Antibody recognition of an archaeal ATP-dependent DNA ligase

A protein surface that mixes charged and aromatic side chains poses an awkward problem. A binder must cover the nonpolar groups while replacing the hydrogen bonds to water that their polar neighbours lose on burial. The site considered here, on an archaeal ATP-dependent DNA ligase, is of this kind, with glutamate, lysine and arginine lying among aromatic rings, largely in loops.

The target sequence, which may represent one domain of the enzyme, is: MAIFVVQEHAASHLHWDLRLERNGVLKSWALPKEPPLEAGVKRLAIEVDGHPLGYEKFEGEIREGYGKGIVKRWDYGECKTEWKDGEVKTEFRGSKLRGRYVLARMKGKNWLFFKRDAK

The starting antibody Fv is: VH: EVQLVQSGAEVKKPGESLKISCKGSGYTFTSSMIGWVRQMPGKGLEWMGMIYPGKSYIYYSEKFKVQVTISADKSISTAYLQWSSLKASDTAMYYCARGNFGLGLVGDYWGQGTLVTVSS VL: DIVMTQTPLSLSVTPGQPASISCRSSQSLLFANRYSNLHWYLQKPGQSPQLLIYEASKRFSGVPDRFSGSGSGTDFTLKISRVEAEDVGVYYCMQNYNALQTFGQGTKVEIK

The predicted pose of the binder on its target:
């Protein structure tokens, strides 16, 4: 089992940072819109630099730098991940994100994030 | 060997400004956090806040966020704790500690402490 | 805020005898069913705090094996199997479940 967190970040633009544990780091994507809770909703997820494991605990104010703003933990928990080039299948066990999801690369740093239908 | 070396003891008067330092060595300064902890005379430990120099992220406990300023200069591997106007109630020992991400942000190595005495 | 309560606040121990310190949190410190965000420090007289145990039960590098930690959720225990003179000082539990960290009140351990 891996860990995940979604941090709501009220910076210059409100966004949601999705972070998935892989090999001792938090692989990260910035979502301009709230993560999808229903199948059939696809969200843009922009791949960003990874963060050190341990960063998933952060809530509070970032007072300086490009990330200046308020950080709140929107969701967190365990997840099961399956990593392929340009695709991550994730089963979330969070409070909001629950069930099977996919991150799929479209182009460069732009990915789609969506919930799969229950089977 | 990981070391955190703090600036020397300070004797100040109320209303004066102060900036104390914590220099890290023996590790990559930008890969860890530096936290600050206050210990008032005869009292326990109080976490004040921390900085992640690699991203210039600064985090404060609610109690201290308007009382002090935390900063760092990564070019000299140094973190700072600063007051614009000291009060007698700021008399305390101040420690810096390295927040190790691999240990869940636990302070694994600590500075020797800086005693700040504020008296009229 | 997560409140950390240590018991006892003071402990007098005959050298060579065991000691046990309890720490209770106002909420569970288990994160993502993965790790406990409870850590133990010792502050010897006149010294900086030093890490003893992290994540409830893991000994930090160089810590003697007479120190052990246990517990999960809200109830945690630090044990010293045989107290030595160098073990005197104040023991603190600390939680870092989120970015905000909180220390317990401390337990002073003395030799009698």
């Amino acid at each position: 089992m891996a860990i995940f967190v979604v941090q709501e970040h009220a910076a210059s633009h409100l966004h949601w940072d999705l972070r998935l544990e892989r090999n001792g780091v938090l692989k990260s994507w910035a979502l301009p819109k709230e993560p999808p809770l229903e199948a059939g909703v696809k969200r843009l997820a922009i791949e960003v630099d990874g963060h050190p494991l341990g960063y998933e605990k952060f809530e509070g104010e970032i007072r300086e730098g490009y990330g200046k703003g308020i950080v709140k933990r929107w969701d967190y928990g365990e997840c099961k991940t399956e990593w392929k080039d340009g695709e991550v299948k994730t089963e979330f066990r969070g409070s909001k994100l629950r069930g099977r999801y996919v991150l799929a690369r479209m182009k460069g740093k732009n990915w789609l994030f969506f919930k799969r239908d229950a089977k | 060997e990981v070391q955190l070396v703090q600036s020397g003891a300070e004797v100040k008067k109320p209303g004066e400004s102060l900036k104390i330092s914590c220099k890290g060595s023996g590790y990559t300064f930008t890969s860890s956090m530096i936290g600050w902890v206050r210990q008032m005379p005869g009292k326990g430990l109080e976490w004040m806040g921390m900085i992640y120099p690699g991203k210039s992220y600064i985090y404060y406990s609610e109690k201290f966020k308007v009382q002090v300023t935390i900063s760092a200069d990564k070019s000299i591997s140094t973190a700072y704790l600063q007051w614009s106007s000291l009060k007698a109630s700021d008399t305390a020992m101040y420690y810096c500690a390295r927040g190790n991400f691999g240990l869940g942000l636990v302070g694994d190595y600590w500075g020797q402490g800086t005693l700040v005495t504020v008296s009229s | 805020d997560i409140v950390m309560t240590q018991t006892p606040l003071s402990l007098s121990v005959t050298p060579g005898q065991p000691a046990s310190i309890s720490c209770r949190s106002s909420q569970s410190l288990l994160f993502a069913n993965r790790y406990s965000n409870l850590h133990w420090y010792l502050q010897k007289p006149g010294q900086s705090p030093q890490l003893l145990i992290y994540e409830a039960s893991k000994r930090f590098s160089g810590v003697p094996d007479r120190f052990s930690g246990s517990g999960s959720g809200t109830d945690f225990t630090l044990k010293i199997s045989r107290v030595e003179a160098e073990d005197v000082g104040v023991y603190y539990c600390m939680q870092n479940y989120n970015a905000l960290q909180t220390f317990g009140q401390g337990t002073k351990v003395e030799i009698k």

Residues are numbered sequentially along each chain, not by an antibody convention. All structures and binding outcomes here are computational estimates, and none has been measured. Each design is compared with the parent, meaning the best design up to that point.

The first design, heavy Y57Q, ranks better than the starting antibody and becomes the parent. The original tyrosine in CDR-H2 rests against target Y55 and I62. Glutamine keeps the contact with target I62 and forms a hydrogen bond to target Y55, while light F31 comes into contact with target I3. A flexible amide plausibly suits this spot because it can engage a polar group while its methylenes lie against a nonpolar neighbour.

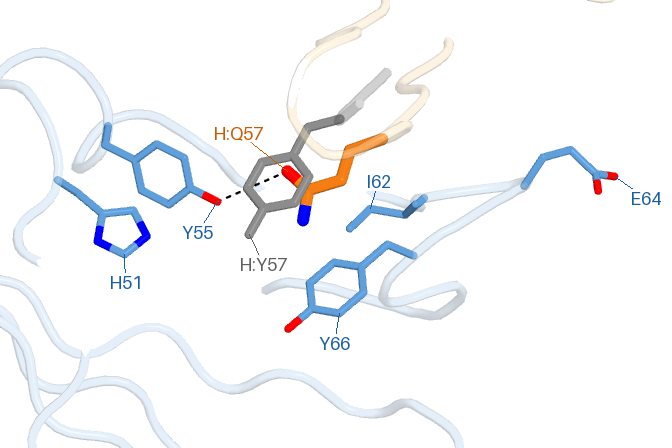
Heavy Y57Q near target H51, Y55, I62 and E64, with the old side chain gray, the new one orange and target residues blue. Only one of the repeated predictions is pictured each time, with dashes for its possible hydrogen bonds; the discussion ignores those that don't recur across predictions.

Light F31I+N37E, both in CDR-L1, scores far below the parent. Light F31 ordinarily lies against target I3, E56 and Y76, and light N37 hydrogen-bonds to target K57. The variant cannot be placed reliably on the target, so its contacts are unknown. Glutamate might seem a natural partner for lysine, but burying a charge is costly, and isoleucine lacks the flat face of phenylalanine. Either substitution could be responsible, and neither is kept.

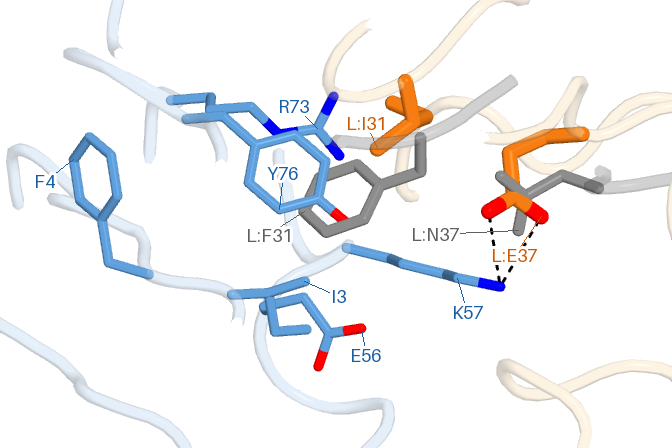
Light F31I+N37E with target I3, E56, K57, R73 and Y76.

Light Y35G+N37R is expected to reduce affinity greatly and is set aside. In the parent these CDR-L1 residues converge on target K57: light Y35 leans on it while hydrogen-bonding to target E56, and light N37 hydrogen-bonds to the lysine itself. No dependable model of the new complex emerges. Glycine removes the ring and arginine could bring positive charge beside the lysine, but these possible costs cannot be separated.

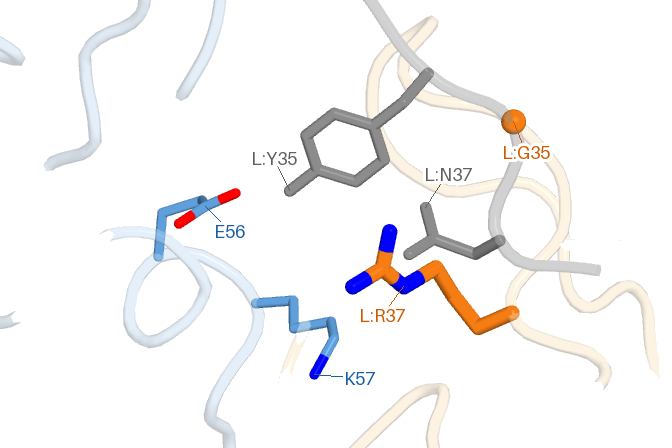
Light Y35G+N37R beside target E56 and K57.

For light R34N+A99F, the predicted effect is strongly negative, and the parent stands. Light R34 in CDR-L1 touches target I3 and forms a salt bridge with target E21, while light A99 in CDR-L3 shares a main-chain hydrogen bond with target K57. The variant's binding geometry is uncertain. Asparagine cannot supply the positive charge, and phenylalanine may crowd a place where the backbones approach closely; either or both could matter.

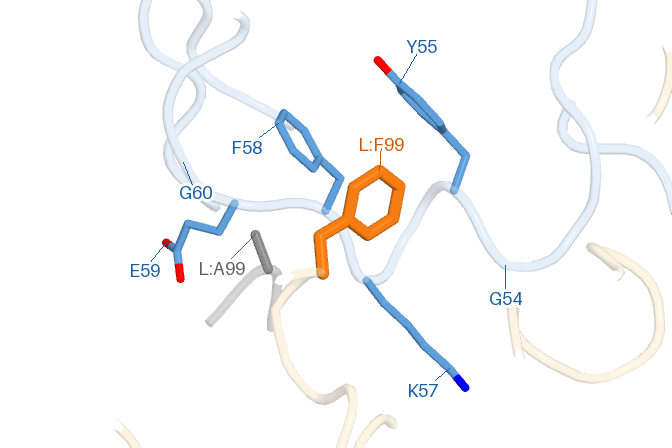
Light A99F among target G54, Y55, K57, F58, E59 and G60.

Light L100Y scores about level with the parent and is not carried forward. This CDR-L3 leucine has no consistent contact with the target. Tyrosine reaches target G60 and hydrogen-bonds to the backbone of target E61, and light A99 settles against target K57. The added contacts bring no evident benefit, perhaps because they only repay the cost of desolvating and ordering the side chain.

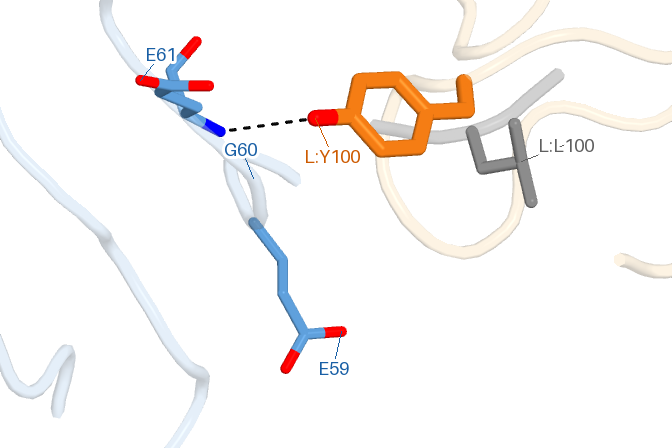
Light L100Y with target E59, G60 and E61.

Heavy Y59E is expected to enhance affinity and is carried forward. The CDR-H2 tyrosine contacts target F58 and I62, whereas glutamate lies along target F58, E59 and G60 and hydrogen-bonds to the backbone of target E59. A carboxylate is a good acceptor for a backbone NH, which may outweigh the repulsion between the two glutamates. The loop's other contacts shift too: heavy K55 gains a hydrogen bond to target H51 and contact with target H51 and Y55, while heavy I58 and Y60 give up interactions around target R63 and E64. The gain may therefore reflect this wider rearrangement.

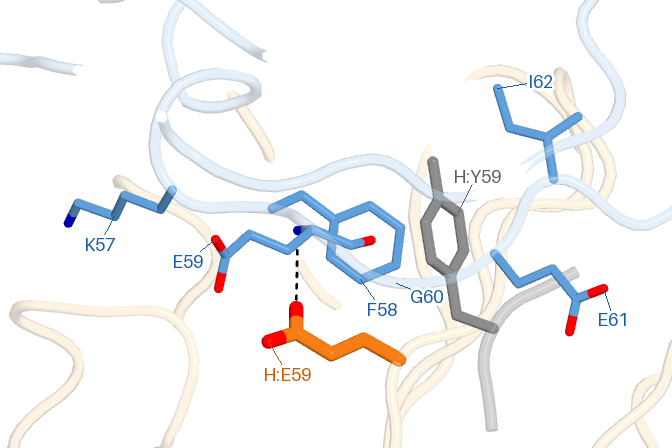
Heavy Y59E alongside the target segment from K57 to I62.

With heavy K55Y, the design ranks far worse, and the lysine stays. In the parent this CDR-H2 residue hydrogen-bonds to target H51 and lies against target H51 and Y55. The tyrosine variant has no trustworthy placement. A reasonable inference is that a rigid ring cannot follow the path of a slender, flexible chain with a donor at its tip.

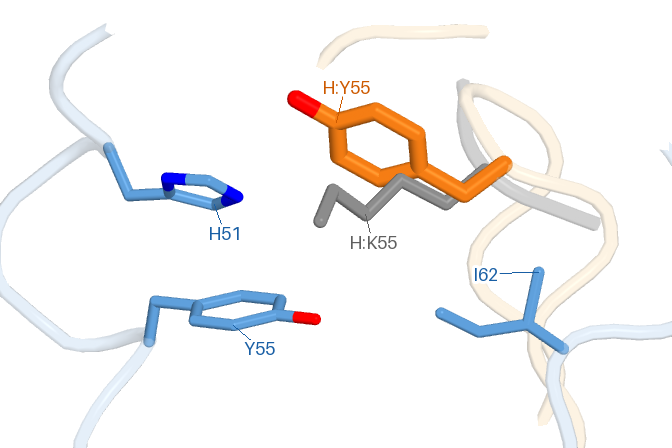
Heavy K55Y with target H51, Y55 and I62.

Heavy I58S scores below the parent and is dropped. The CDR-H2 isoleucine now shares a backbone hydrogen bond with target E61 and rests against target R63. Serine preserves the backbone bond but trades the packing for a hydrogen bond to target R63, which heavy Y60 also engages. Exposed hydrogen bonds compete with water, and here they seem a poor exchange for the fit of a branched hydrocarbon against the arginine.

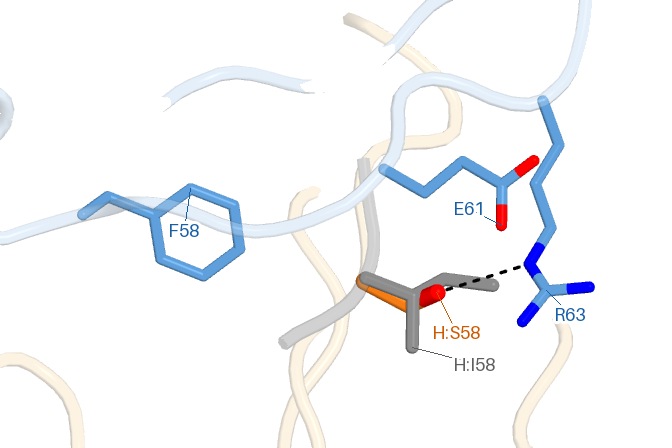
Heavy I58S near target F58, E61 and R63.

Light Y97F leaves predicted affinity essentially unchanged, and the parent keeps its tyrosine. Either ring at this CDR-L3 position lies against target Y76, suggesting that the hydroxyl of light Y97 contributes little in this parent.

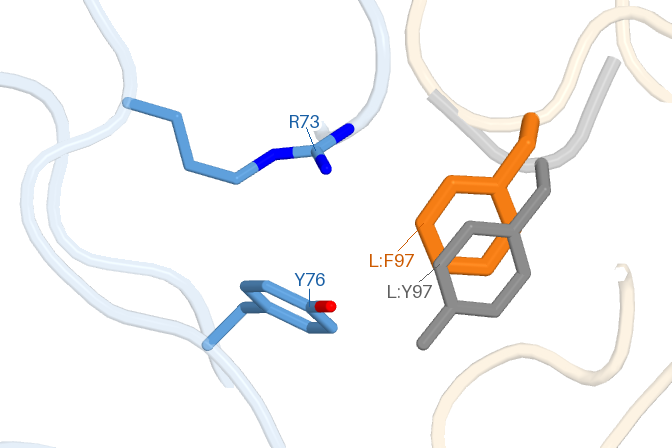
Light Y97F beside target R73 and Y76.

The design with heavy I51Y + light F31K is expected to be a stronger binder and becomes the parent. Heavy I51 in CDR-H2 has no persistent target contact, and its replacement only grazes target F58. In CDR-L1, lysine retains the phenylalanine's contact with target I3 but not with target Y76. Elsewhere heavy Q57 meets target E61, heavy Y60 hydrogen-bonds to target R63 and light Y35 reaches target L53, while light N33 leaves target E78. The direct contacts do not explain the improvement. A small resettling of the interface might, but neither substitution can be credited alone.

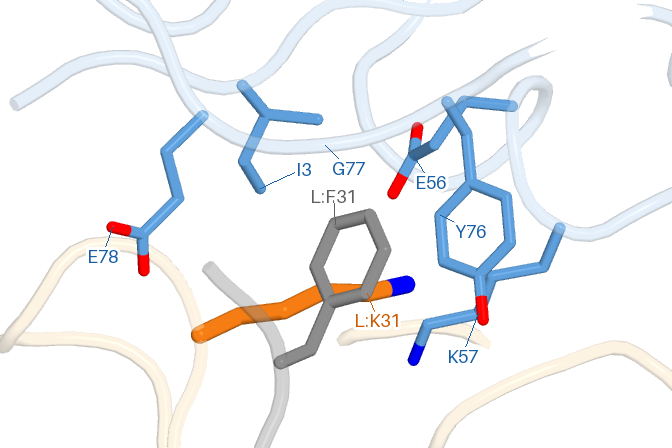
Light F31K with target I3, E56, K57, Y76 and E78.

Heavy Y52L ranks far worse than this parent and is discarded. The CDR-H2 tyrosine sits against the rings of target Y55 and F58. No reliable complex is predicted with leucine, which is hydrophobic but shorter and not planar. The position probably depends on the reach and flat face of an aromatic ring.

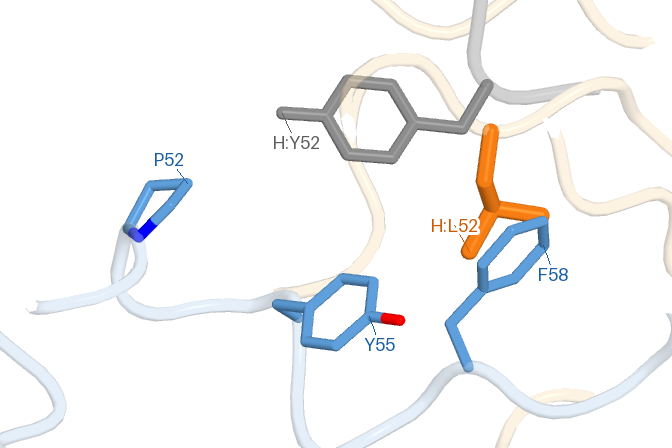
Heavy Y52L, laid onto the parent's pose, with target P52, Y55 and F58.

The predicted effect of heavy Q57L is negative, so glutamine is retained. In the parent it touches target Y55, F58, E61 and I62 and hydrogen-bonds to target Y55 and the backbone of target E59. Leucine covers the same residues it touched, plus target G60, but makes neither hydrogen bond. Heavy E59 also loses contact with target F58 and heavy Y60 its bond to target R63, although heavy K55 no longer lies near the like charge of target R19. That glutamine outranks both tyrosine and leucine suggests that its amide matters more than additional nonpolar surface.

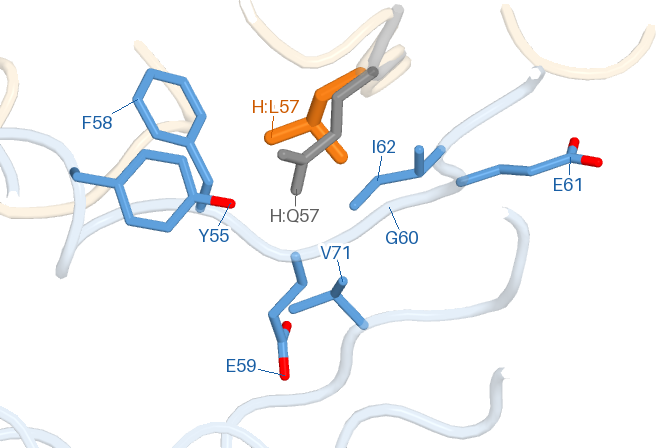
Heavy Q57L among target Y55, F58, E59, G60, E61 and I62.

Light R34K ranks about the same as the parent and is not adopted. Like arginine, lysine hydrogen-bonds to the backbone of target M1 and forms a salt bridge with target E21. A positive charge on a long side chain appears sufficient at this CDR-L1 position.

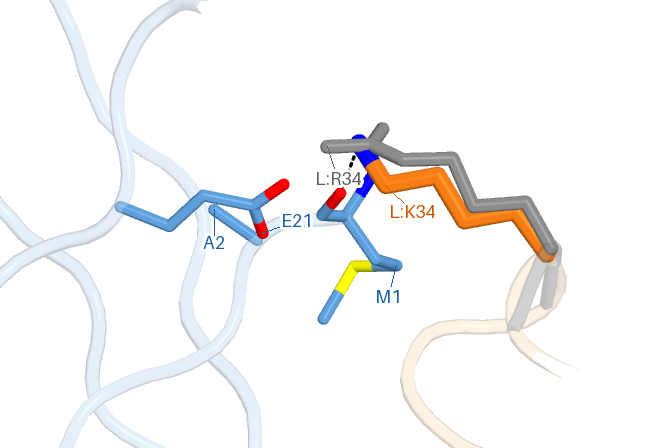
Light R34K with target M1, A2 and E21.

Heavy I58W is expected to give a weaker binder, and isoleucine remains. Tryptophan keeps the backbone hydrogen bond to target E61 and the contact with target R63, but no longer packs against target E61. Heavy E59 loses target F58, and new contacts elsewhere (heavy L105 with target F58, light K31 with target Y76, light R34 with target E21) do not compensate. Since serine also falls short, a medium-sized, branched hydrocarbon seems the best fit among those tried.

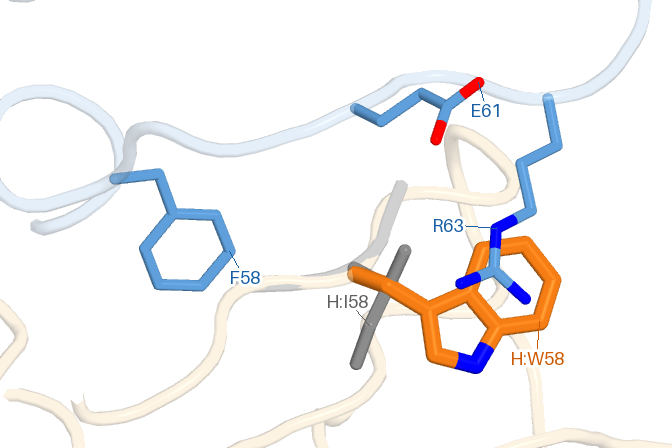
Heavy I58W near target F58, E61 and R63.

The best design overall carries heavy I51Y+Y57Q+Y59E and light F31K. It ranks far better than the starting antibody, although its interface is predicted with only moderate confidence.

Its sequence is: VH: EVQLVQSGAEVKKPGESLKISCKGSGYTFTSSMIGWVRQMPGKGLEWMGMYYPGKSQIEYSEKFKVQVTISADKSISTAYLQWSSLKASDTAMYYCARGNFGLGLVGDYWGQGTLVTVSS VL: DIVMTQTPLSLSVTPGQPASISCRSSQSLLKANRYSNLHWYLQKPGQSPQLLIYEASKRFSGVPDRFSGSGSGTDFTLKISRVEAEDVGVYYCMQNYNALQTFGQGTKVEIK

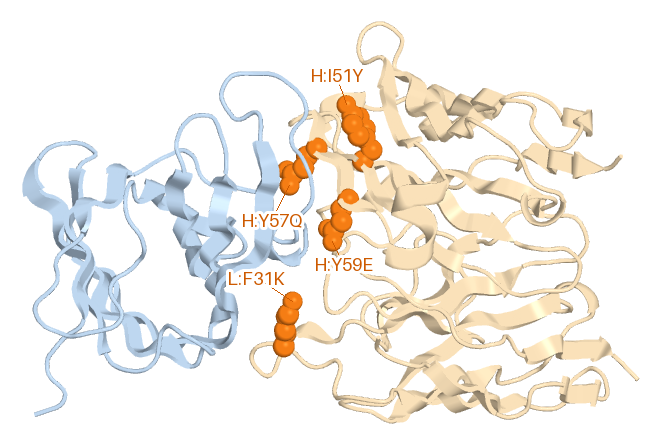
The whole final complex, with the target pale blue, the binder pale orange and the side chains that differ from the start as orange spheres.

The predictions favor a binder whose CDR-H2 covers target Y55 and F58 and follows the adjoining loop through target E64. They prefer an aromatic ring at heavy 52, a flexible lysine at heavy 55 beside target H51, a hydrogen-bonding glutamine at heavy 57, isoleucine at heavy 58 against target E61 and R63, and glutamate at heavy 59 to engage the target backbone. In CDR-H3, heavy F101 and L105 cover the patch around target G54 and heavy G104 hydrogen-bonds to target K57, although no substitution tests their importance.

On the light chain, the favored design offers target K57 neutral hydrogen-bonding partners in light N37, N96 and the backbone of light A99, and lays light Y35 against target I3, E21 and L53. Either arginine or lysine serves at light 34 opposite target E21, and either tyrosine or phenylalanine at light 97. Lysine at light 31 is supported only together with tyrosine at heavy 51. The predictions argue against leucine at heavy 52 or 57, tyrosine at heavy 55, a much smaller or larger residue at heavy 58, and paired substitutions that disturb the light-chain partners of target K57 and E21. Throughout, they reward side chains matched in shape and hydrogen bonding more reliably than those that simply touch more of the target.